# Editing a nanobody against an acyl carrier protein

The target is an acyl carrier protein from *Phascolarctobacterium* sp.: MELKEKLALIEEIFDVEEGSLTPETLLADVDEWDSIAALSLIVMLDENFEKTVSGAQIKALESVNDILVYMN

The starting binder, a nanobody numbered sequentially along its chain: QVQLVESGGGSAQPGGSLRLSCAVSGSTLRPFYIGWFRQAPGKQRELVARIFIFRGSPNYADSVKGRFTISRDNGWNTVYLQSNSLKPEDSAVYYCNVILLDEERLRVWRYWGQGTQVTVSS

Folding the sequences together gives this model.
């Protein structure tokens, strides 16, 4: 899966405009990064990448790139 | 035990309509996602329409936008797919799908119905 496609999945979770995120974007700067977005991320990782993440791993996320690390 | 039962499939003429229903039982949680997938012979199962319970508009496959409408009752016990302007390309087995998230354990469960056949004559 290409980087642009991975970013689009993340942008969908945050319900933000296509192309608005970069790997360097800090989650603290994304107002839409909330508890609902975190739950949606868990489901997206399971559904698309067969990854299971813990609450600690979710809390450790700081940037979009930290999410991209799970998207393989 | 979560169970999904589809109904409303059948045969239609091109340009016709069918209304699919999915009865959801046995869940104590609201669905996280609920929707419809379809599979034509020799093809992979594809998303048709899906509702995210917390926010946003329903997600539709490009091939059905403007023709199909997903909806649900207030209790999330039934989800519907109003399928208008049907084409032969819409012929497939349609599956109801529910995704539940156990927020306490952060675990995802996926449930599928047995499917209902939609056949649009050519």
């Amino acid at each position: 899966m290409e980087l642009k496609e991975k970013l689009a999945l993340i942008e969908e979770i945050f319900d933000v405009e296509e192309g608005s995120l970069t790997p360097e974007t800090l989650l603290a700067d994304v107002d839409e990064w909330d508890s609902i977005a975190a739950l949606s991320l868990i489901v997206m990782l399971d559904e698309n990448f067969e990854k299971t993440v813990s609450g600690a791993q979710i809390k450790a996320l700081e940037s979009v790139n930290d999410i991209l690390v799970y998207m393989n | 035990q979560v169970q999904l039962v589809e109904s409303g499939g059948g045969s239609a003429q091109p340009g016709g309509s069918l209304r699919l229903s999915c009865a959801v039982s046995g869940s104590t949680l609201r669905p996280f996602y609920i929707g419809w997938f379809r599979q034509a012979p020799g093809k992979q199962r594809e998303l048709v329409a899906r509702i995210f319970i917390f926010r946003g508009s329903p997600n539709y496959a490009d091939s059905v936008k403007g023709r199909f409408t997903i909806s649900r009752d207030n209790g999330w016990n039934t989800v519907y797919l109003q399928s208008n302007s049907l084409k032969p390309e819409d012929s497939a087995v349609y599956y109801c799908n529910v995704i539940l998230l156990d927020e306490e354990r952060l675990r995802v469960w996926r449930y599928w119905g047995q499917g209902t056949q939609v056949t649009v004559s050519s």

All structures and binding outcomes here are computed predictions, not measurements.

## Phenylalanine 52 to histidine, leucine 101 to alanine

The binder's Phe52, in CDR2, rests against the target's Ile36, while Leu101, in CDR3, meets the target's Leu39 and Val43. The variant is predicted to bind far better and becomes the parent.

His52 hydrogen-bonds to the target's Ser40, and Ala101 retains contact with Leu39. The binder's Arg55 and Glu103 also gain hydrogen bonds, to the target's Ile13 backbone and Ser35 respectively. Less bulk and a new polar partner may let the loops settle closer, though neither edit can be credited alone.

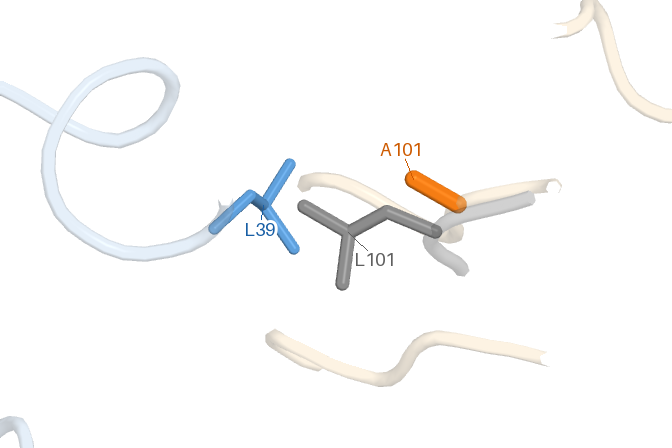
Leucine 101 to alanine beside the target's Leu39, with the old binder overlaid on the new pose (old side chain gray, new orange, target blue). In every panel, a dashed line is a polar contact in that particular model; some don't hold up in repeat predictions, and the text doesn't count them.

## Phenylalanine 54 to glycine

Phe54, in the binder's CDR2, leans on the target's Ile36. Evaluated against the parent, this edit gives about the same predicted affinity, and the parent stays. Gly54 has no lasting target contact, so the ring appears dispensable.

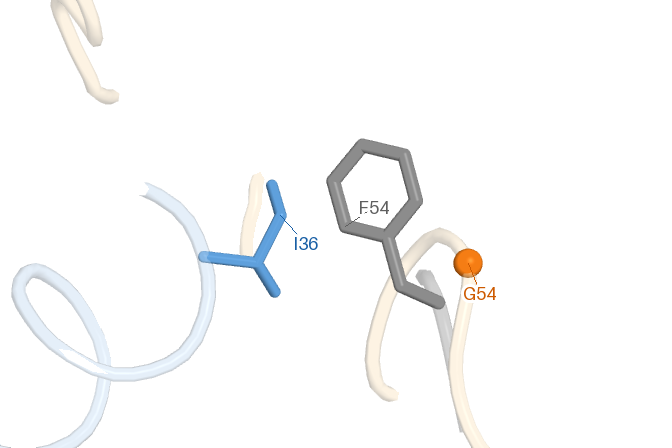
Phenylalanine 54 to glycine, with the target's Ile36.

## Tyrosine 33 to leucine, isoleucine 34 to leucine

In CDR1, the binder's Tyr33 touches the target's Val43, and Ile34 makes no regular contact. The model estimates little change in binding, so neither edit is kept. Leu33 still reaches Val43 and Leu34 stays out of the interface, suggesting that a plain hydrophobic side chain is enough at 33.

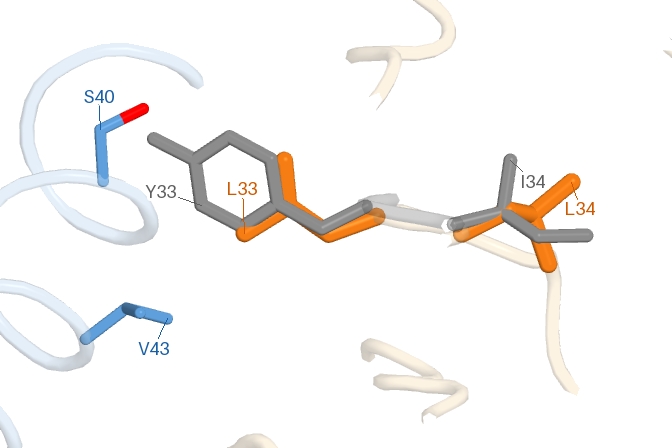
Tyrosine 33 to leucine and isoleucine 34 to leucine, with the target's Ser40 and Val43.

## Leucine 106 to lysine

The binder's Leu106, in CDR3, nestles among the target's helical residues Ser35, Leu39, Gly55, Ile58 and Lys59. The lysine variant is expected to bind far worse and is dropped.

Lys106 reaches only the target's Ala38 and Gly55. A charged side chain probably suits this largely nonpolar hollow poorly, since burying it means stripping away water.

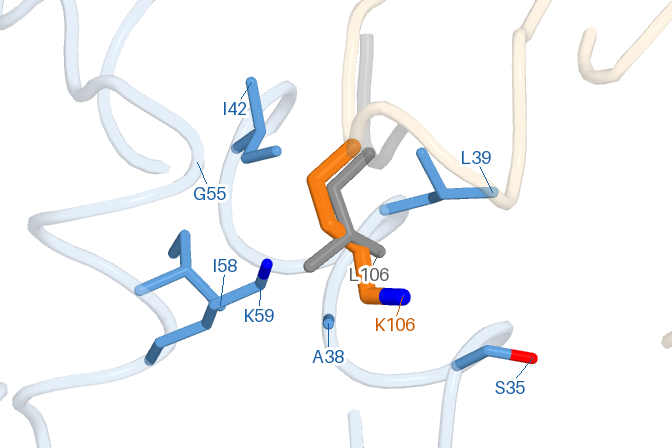
Leucine 106 to lysine among the target's Ala38, Leu39, Gly55, Ile58 and Lys59.

## Phenylalanine 32 to valine, leucine 106 to glutamate

Phe32, in the binder's CDR1, covers the target's Ile36, Leu39 and Ser40, and Leu106 fills the hollow just described. The resulting binder is predicted to be far looser than the parent, which stands.

The model cannot place it reliably, so there are no contacts to read. Charge at 106 is again a suspect, but the shorter side chain at 32 could contribute.

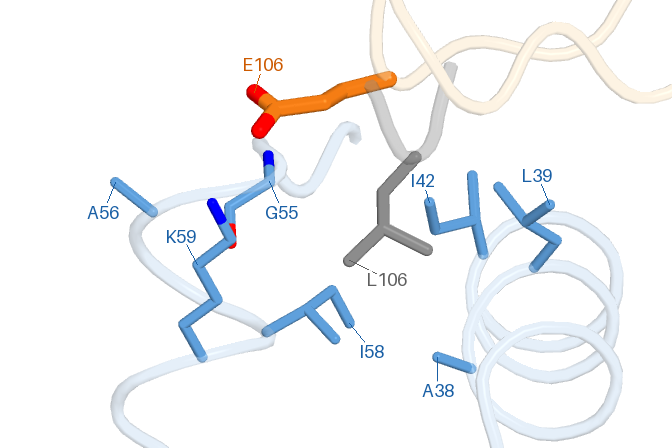
Leucine 106 to glutamate, with the target's Leu39, Gly55, Ile58 and Lys59.

## Arginine 110 to tyrosine

The binder's Arg110, in CDR3, forms salt bridges with the target's Asp46 and Glu47. The model estimates that binding holds about steady, and arginine is retained. Tyr110 hydrogen-bonds to Asp46, so a neutral donor seems able to stand in for the charge.

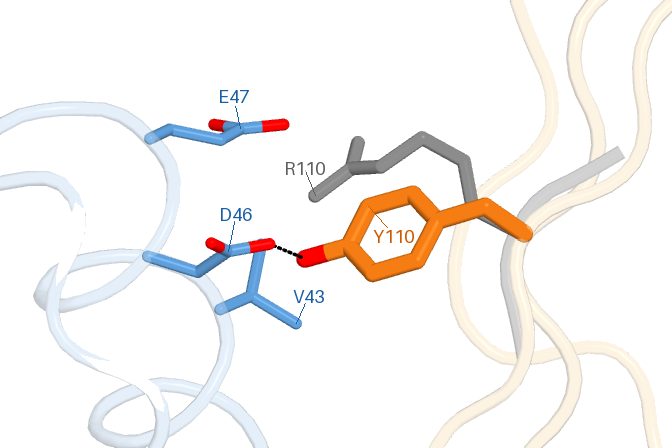
Arginine 110 to tyrosine, with the target's Asp46 and Glu47.

## Phenylalanine 32 to methionine

The binder's Phe32 still lies across the target's Ile36, Leu39 and Ser40. The methionine variant is predicted to bind about equally and is not adopted.

Met32 keeps Leu39 and Ser40 but lets go of Ile36, while the binder's Val108 picks up Leu39. An aromatic ring is apparently unnecessary here.

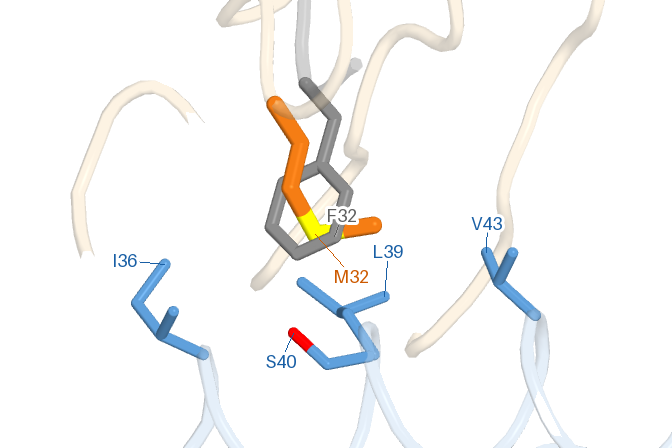
Phenylalanine 32 to methionine, with the target's Ile36, Leu39 and Ser40.

## Isoleucine 53 to alanine

Ile53, in the binder's CDR2, has no consistent contact with the target. The edit yields a tighter predicted binder, which becomes the parent.

Ala53 stays clear of the target too. Nearby, the binder's Asn59 gains a hydrogen bond to the target's Glu12, and Arg55 loses its bond to the Ile13 backbone. The loop may have shifted, but these contacts do not clearly explain the gain.

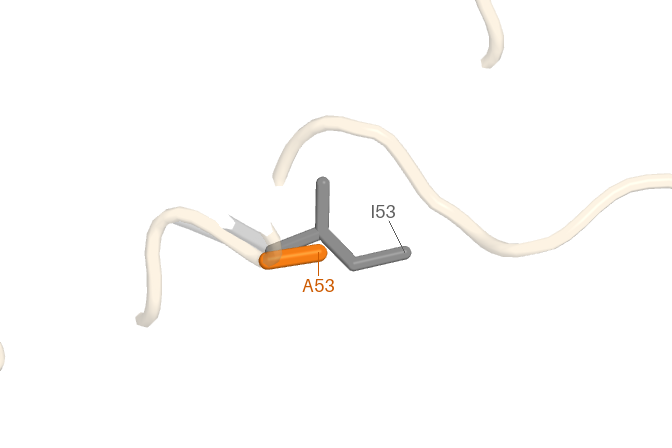
Isoleucine 53 to alanine, with no target residue close enough to draw.

## Arginine 50 to serine, glycine 56 to serine

In CDR2, the binder's Arg50 makes a salt bridge with the target's Glu47, and Gly56 grazes the target's loop residue Asp15. The model estimates a large loss of binding, and both edits are discarded.

Ser50 hardly reaches Glu47, and Ser56 holds no contact. The binder's Arg55 also loses the target's Asp34 and Ile36. The missing salt bridges are a plausible cause, though replacing a flexible glycine could also disturb the loop.

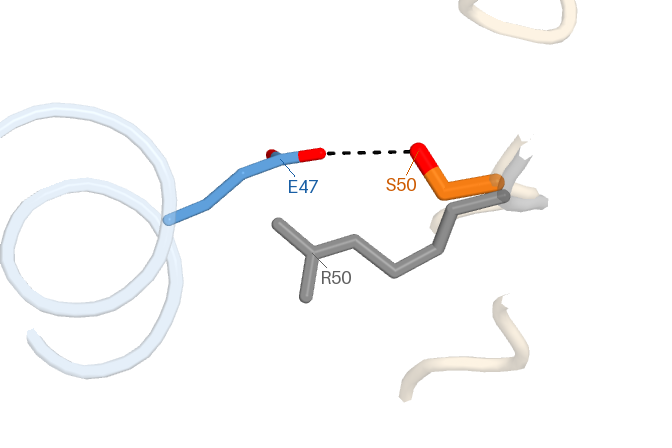
Arginine 50 to serine beside the target's Glu47, with the old binder overlaid on the new pose.

## Isoleucine 99 to glutamine, leucine 106 to phenylalanine

The binder's Ile99, in CDR3, sits against the target's Val43, and Leu106 against Leu39, Gly55, Ile58 and Lys59. This variant is predicted to bind far worse, so the parent stays.

No dependable bound arrangement emerges. A polar amide beside Val43 and a rigid ring in the hollow could each be responsible.

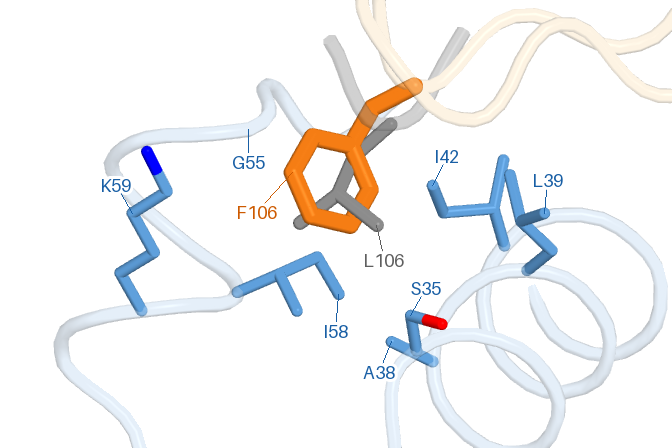
Leucine 106 to phenylalanine, with the target's Leu39, Gly55, Ile58 and Lys59.

## Isoleucine 99 to tryptophan, aspartate 102 to leucine

The binder's Ile99 contacts the target's Val43, while Asp102, also in CDR3, only brushes the target's Leu39. The pair gives a looser predicted binder and is set aside.

Trp99 spreads across the target's Val43, Asp46 and Glu47, hydrogen-bonding to the last, and Leu102 finds no partner. The binder's Arg110 loses Glu47, perhaps crowded out. Since tyrosine at 110 gives up that bridge without apparent cost, this is an incomplete explanation.

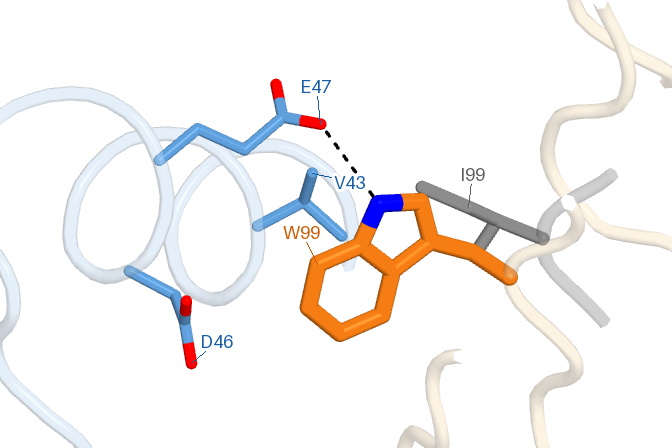
Isoleucine 99 to tryptophan, with the target's Val43, Asp46 and Glu47.

## Phenylalanine 32 to leucine, proline 58 to threonine

The binder's Phe32 touches the target's Ile36, Leu39 and Ser40, whereas Pro58, in CDR2, has no stable contact. The model estimates improved binding, making this the new parent.

Leu32 touches only Leu39, and Thr58 remains off the interface. The binder's Glu103 gains the target's Ile36, and Val108 gains Leu39. Arg55 trades the target's Asp34 and Ile36 for the Ile13 backbone, and Asn59 releases Glu12. The benefit may lie in this resettling, and either edit could drive it.

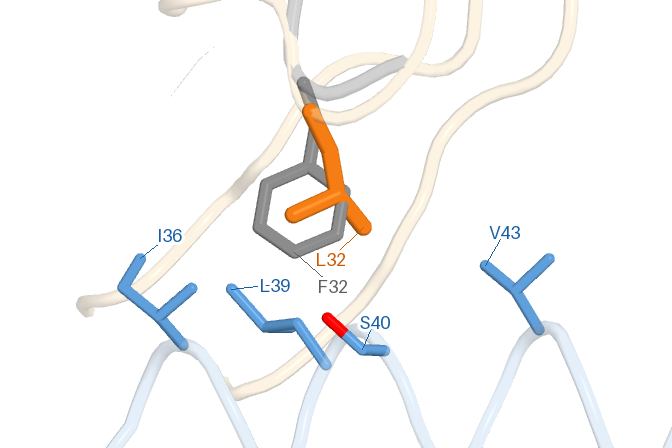
Phenylalanine 32 to leucine, with the target's Ile36, Leu39 and Ser40.

## Leucine 32 to alanine, arginine 50 to serine

The binder's Leu32 meets the target's Leu39, and Arg50 pairs with Glu47. The variant is expected to bind far worse and is not kept. Its placement on the target is uncertain, plausibly because it gives up a hydrophobic contact and a salt bridge at once.

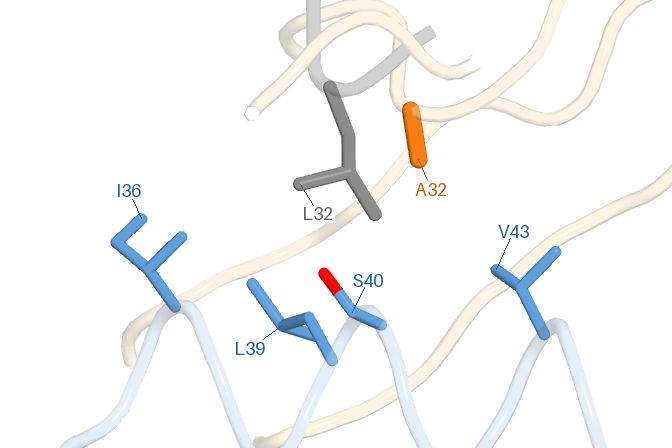
Leucine 32 to alanine, with the target's Ile36, Leu39, Ser40 and Val43.

## Leucine 106 to phenylalanine

The binder's Leu106 lies between the target's Leu39, Gly55, Ile58 and Lys59. Evaluated alone, phenylalanine makes a looser predicted binder, and leucine stays.

Phe106 keeps Gly55 and Lys59 but exchanges Leu39 and Ile58 for the target's Ser35 and Ala38. Being hydrophobic seems insufficient, as the ring apparently cannot settle where leucine does.

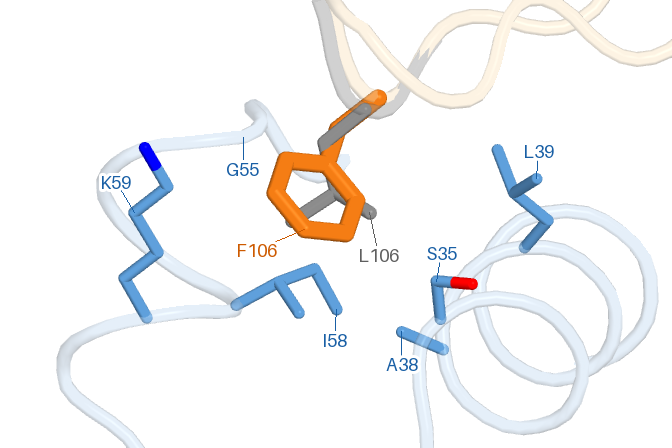
Leucine 106 to phenylalanine, with the target's Ser35, Ala38, Leu39, Gly55, Ile58 and Lys59.

## Leucine 106 to isoleucine, arginine 107 to tyrosine

The binder's Leu106 occupies the same hollow, and its neighbor Arg107 skims the target's Leu39. The model estimates essentially unchanged binding, so the parent stands.

Ile106 loses Leu39 but holds the target's Gly55, Ile58 and Lys59, while Tyr107 remains peripheral. A branched aliphatic side chain of leucine's size appears to fit.

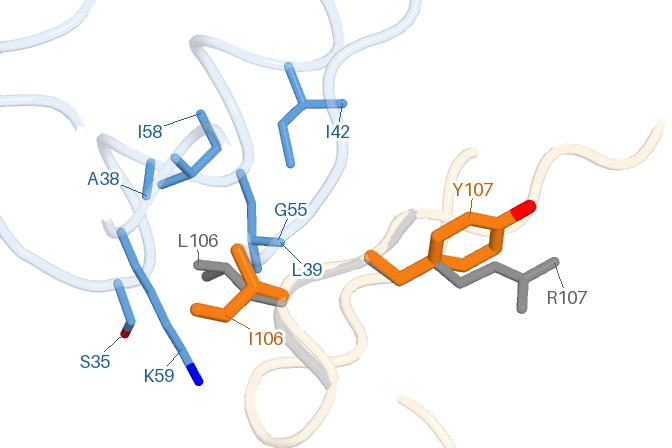
Leucine 106 to isoleucine and arginine 107 to tyrosine, with the target's Leu39, Gly55, Ile58 and Lys59.

## Leucine 32 to valine, arginine 55 to valine

The binder's Leu32 contacts the target's Leu39, and Arg55 hydrogen-bonds to the Ile13 backbone while lying against Asp15. This variant is predicted to bind far worse and is dropped.

Val32 still touches Leu39, but Val55 loses hold of the target. The binder's Glu103 and Val108 also slip from Ile36 and Leu39 respectively. Losing a long, positive side chain beside an acidic residue may matter, as may the reduced reach at 32.

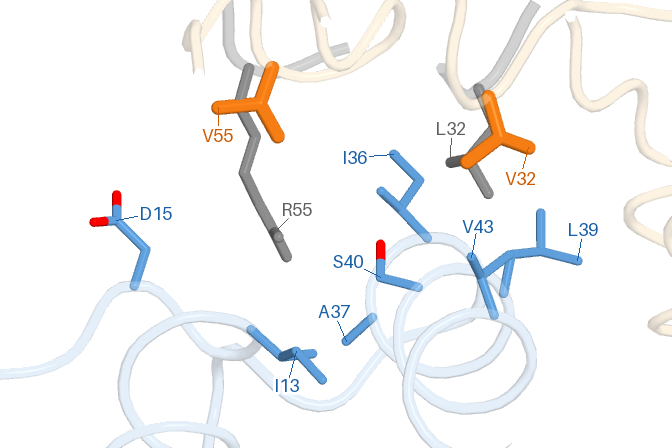
Arginine 55 to valine and leucine 32 to valine, with the target's Ile13, Asp15 and Leu39.

## Leucine 32 to alanine, alanine 101 to valine

The binder's Leu32 rests on the target's Leu39, which Ala101 now touches only lightly. The result is a far looser predicted binder, and the parent is retained.

The model finds no trustworthy pose. Alanine may be too short at 32, or valine too bulky at 101, and the trial cannot separate the two.

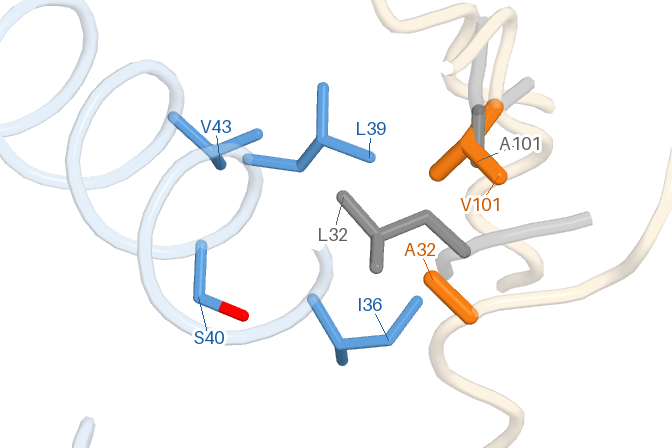
Leucine 32 to alanine and alanine 101 to valine, with the target's Ile36, Leu39, Ser40 and Val43.

## Arginine 50 to histidine, aspartate 102 to valine

The binder's Arg50 bridges to the target's Glu47, and Asp102 sits at the fringe of Leu39. The model estimates sharply diminished binding, so neither edit is carried forward.

His50 scarcely reaches Glu47, and Val102 stays marginal. Shorter and mostly neutral, histidine probably cannot replace the salt bridge, although the loss of Asp102 may also count.

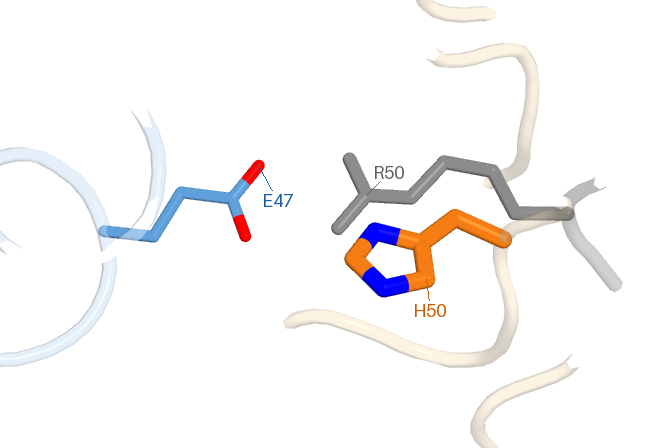
Arginine 50 to histidine, with the target's Glu47.

## What this target wants from a binder

The best design carries phenylalanine 32 to leucine, phenylalanine 52 to histidine, isoleucine 53 to alanine, proline 58 to threonine and leucine 101 to alanine. It has a confidently modelled interface and is predicted to bind far better than the starting nanobody.

Its sequence: QVQLVESGGGSAQPGGSLRLSCAVSGSTLRPLYIGWFRQAPGKQRELVARIHAFRGSTNYADSVKGRFTISRDNGWNTVYLQSNSLKPEDSAVYYCNVILADEERLRVWRYWGQGTQVTVSS

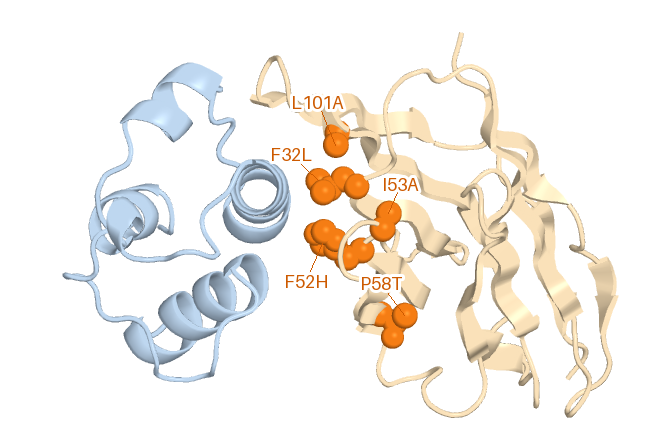
The final complex, with the target pale blue, the binder pale orange and side chains that differ from the start as orange spheres.

The predictions favor hydrophobic cover for the target's Leu39 and Val43, supplied by binder positions 32, 33, 99 and 108. Leucine, methionine and phenylalanine all serve at 32. Binder position 106 prefers leucine or isoleucine against the target's Gly55, Ile58 and Lys59, and charge or an aromatic ring is best avoided there.

Around that core, they favor the binder's Arg50 facing the target's Glu47, Arg55 near Ile13 and Asp15, and a hydrogen-bond donor at 110 for Asp46. The binder's His52, bonded to the target's Ser40, is favored together with a small residue at 101, as is alanine at 53. The ring at 54 appears optional.

Variants with valine or alanine at binder position 32, or replacing Arg50, Arg55, Ile99 or Asp102, all fare worse in the model. Each carries a second edit, so these are cautions and do not isolate a cause.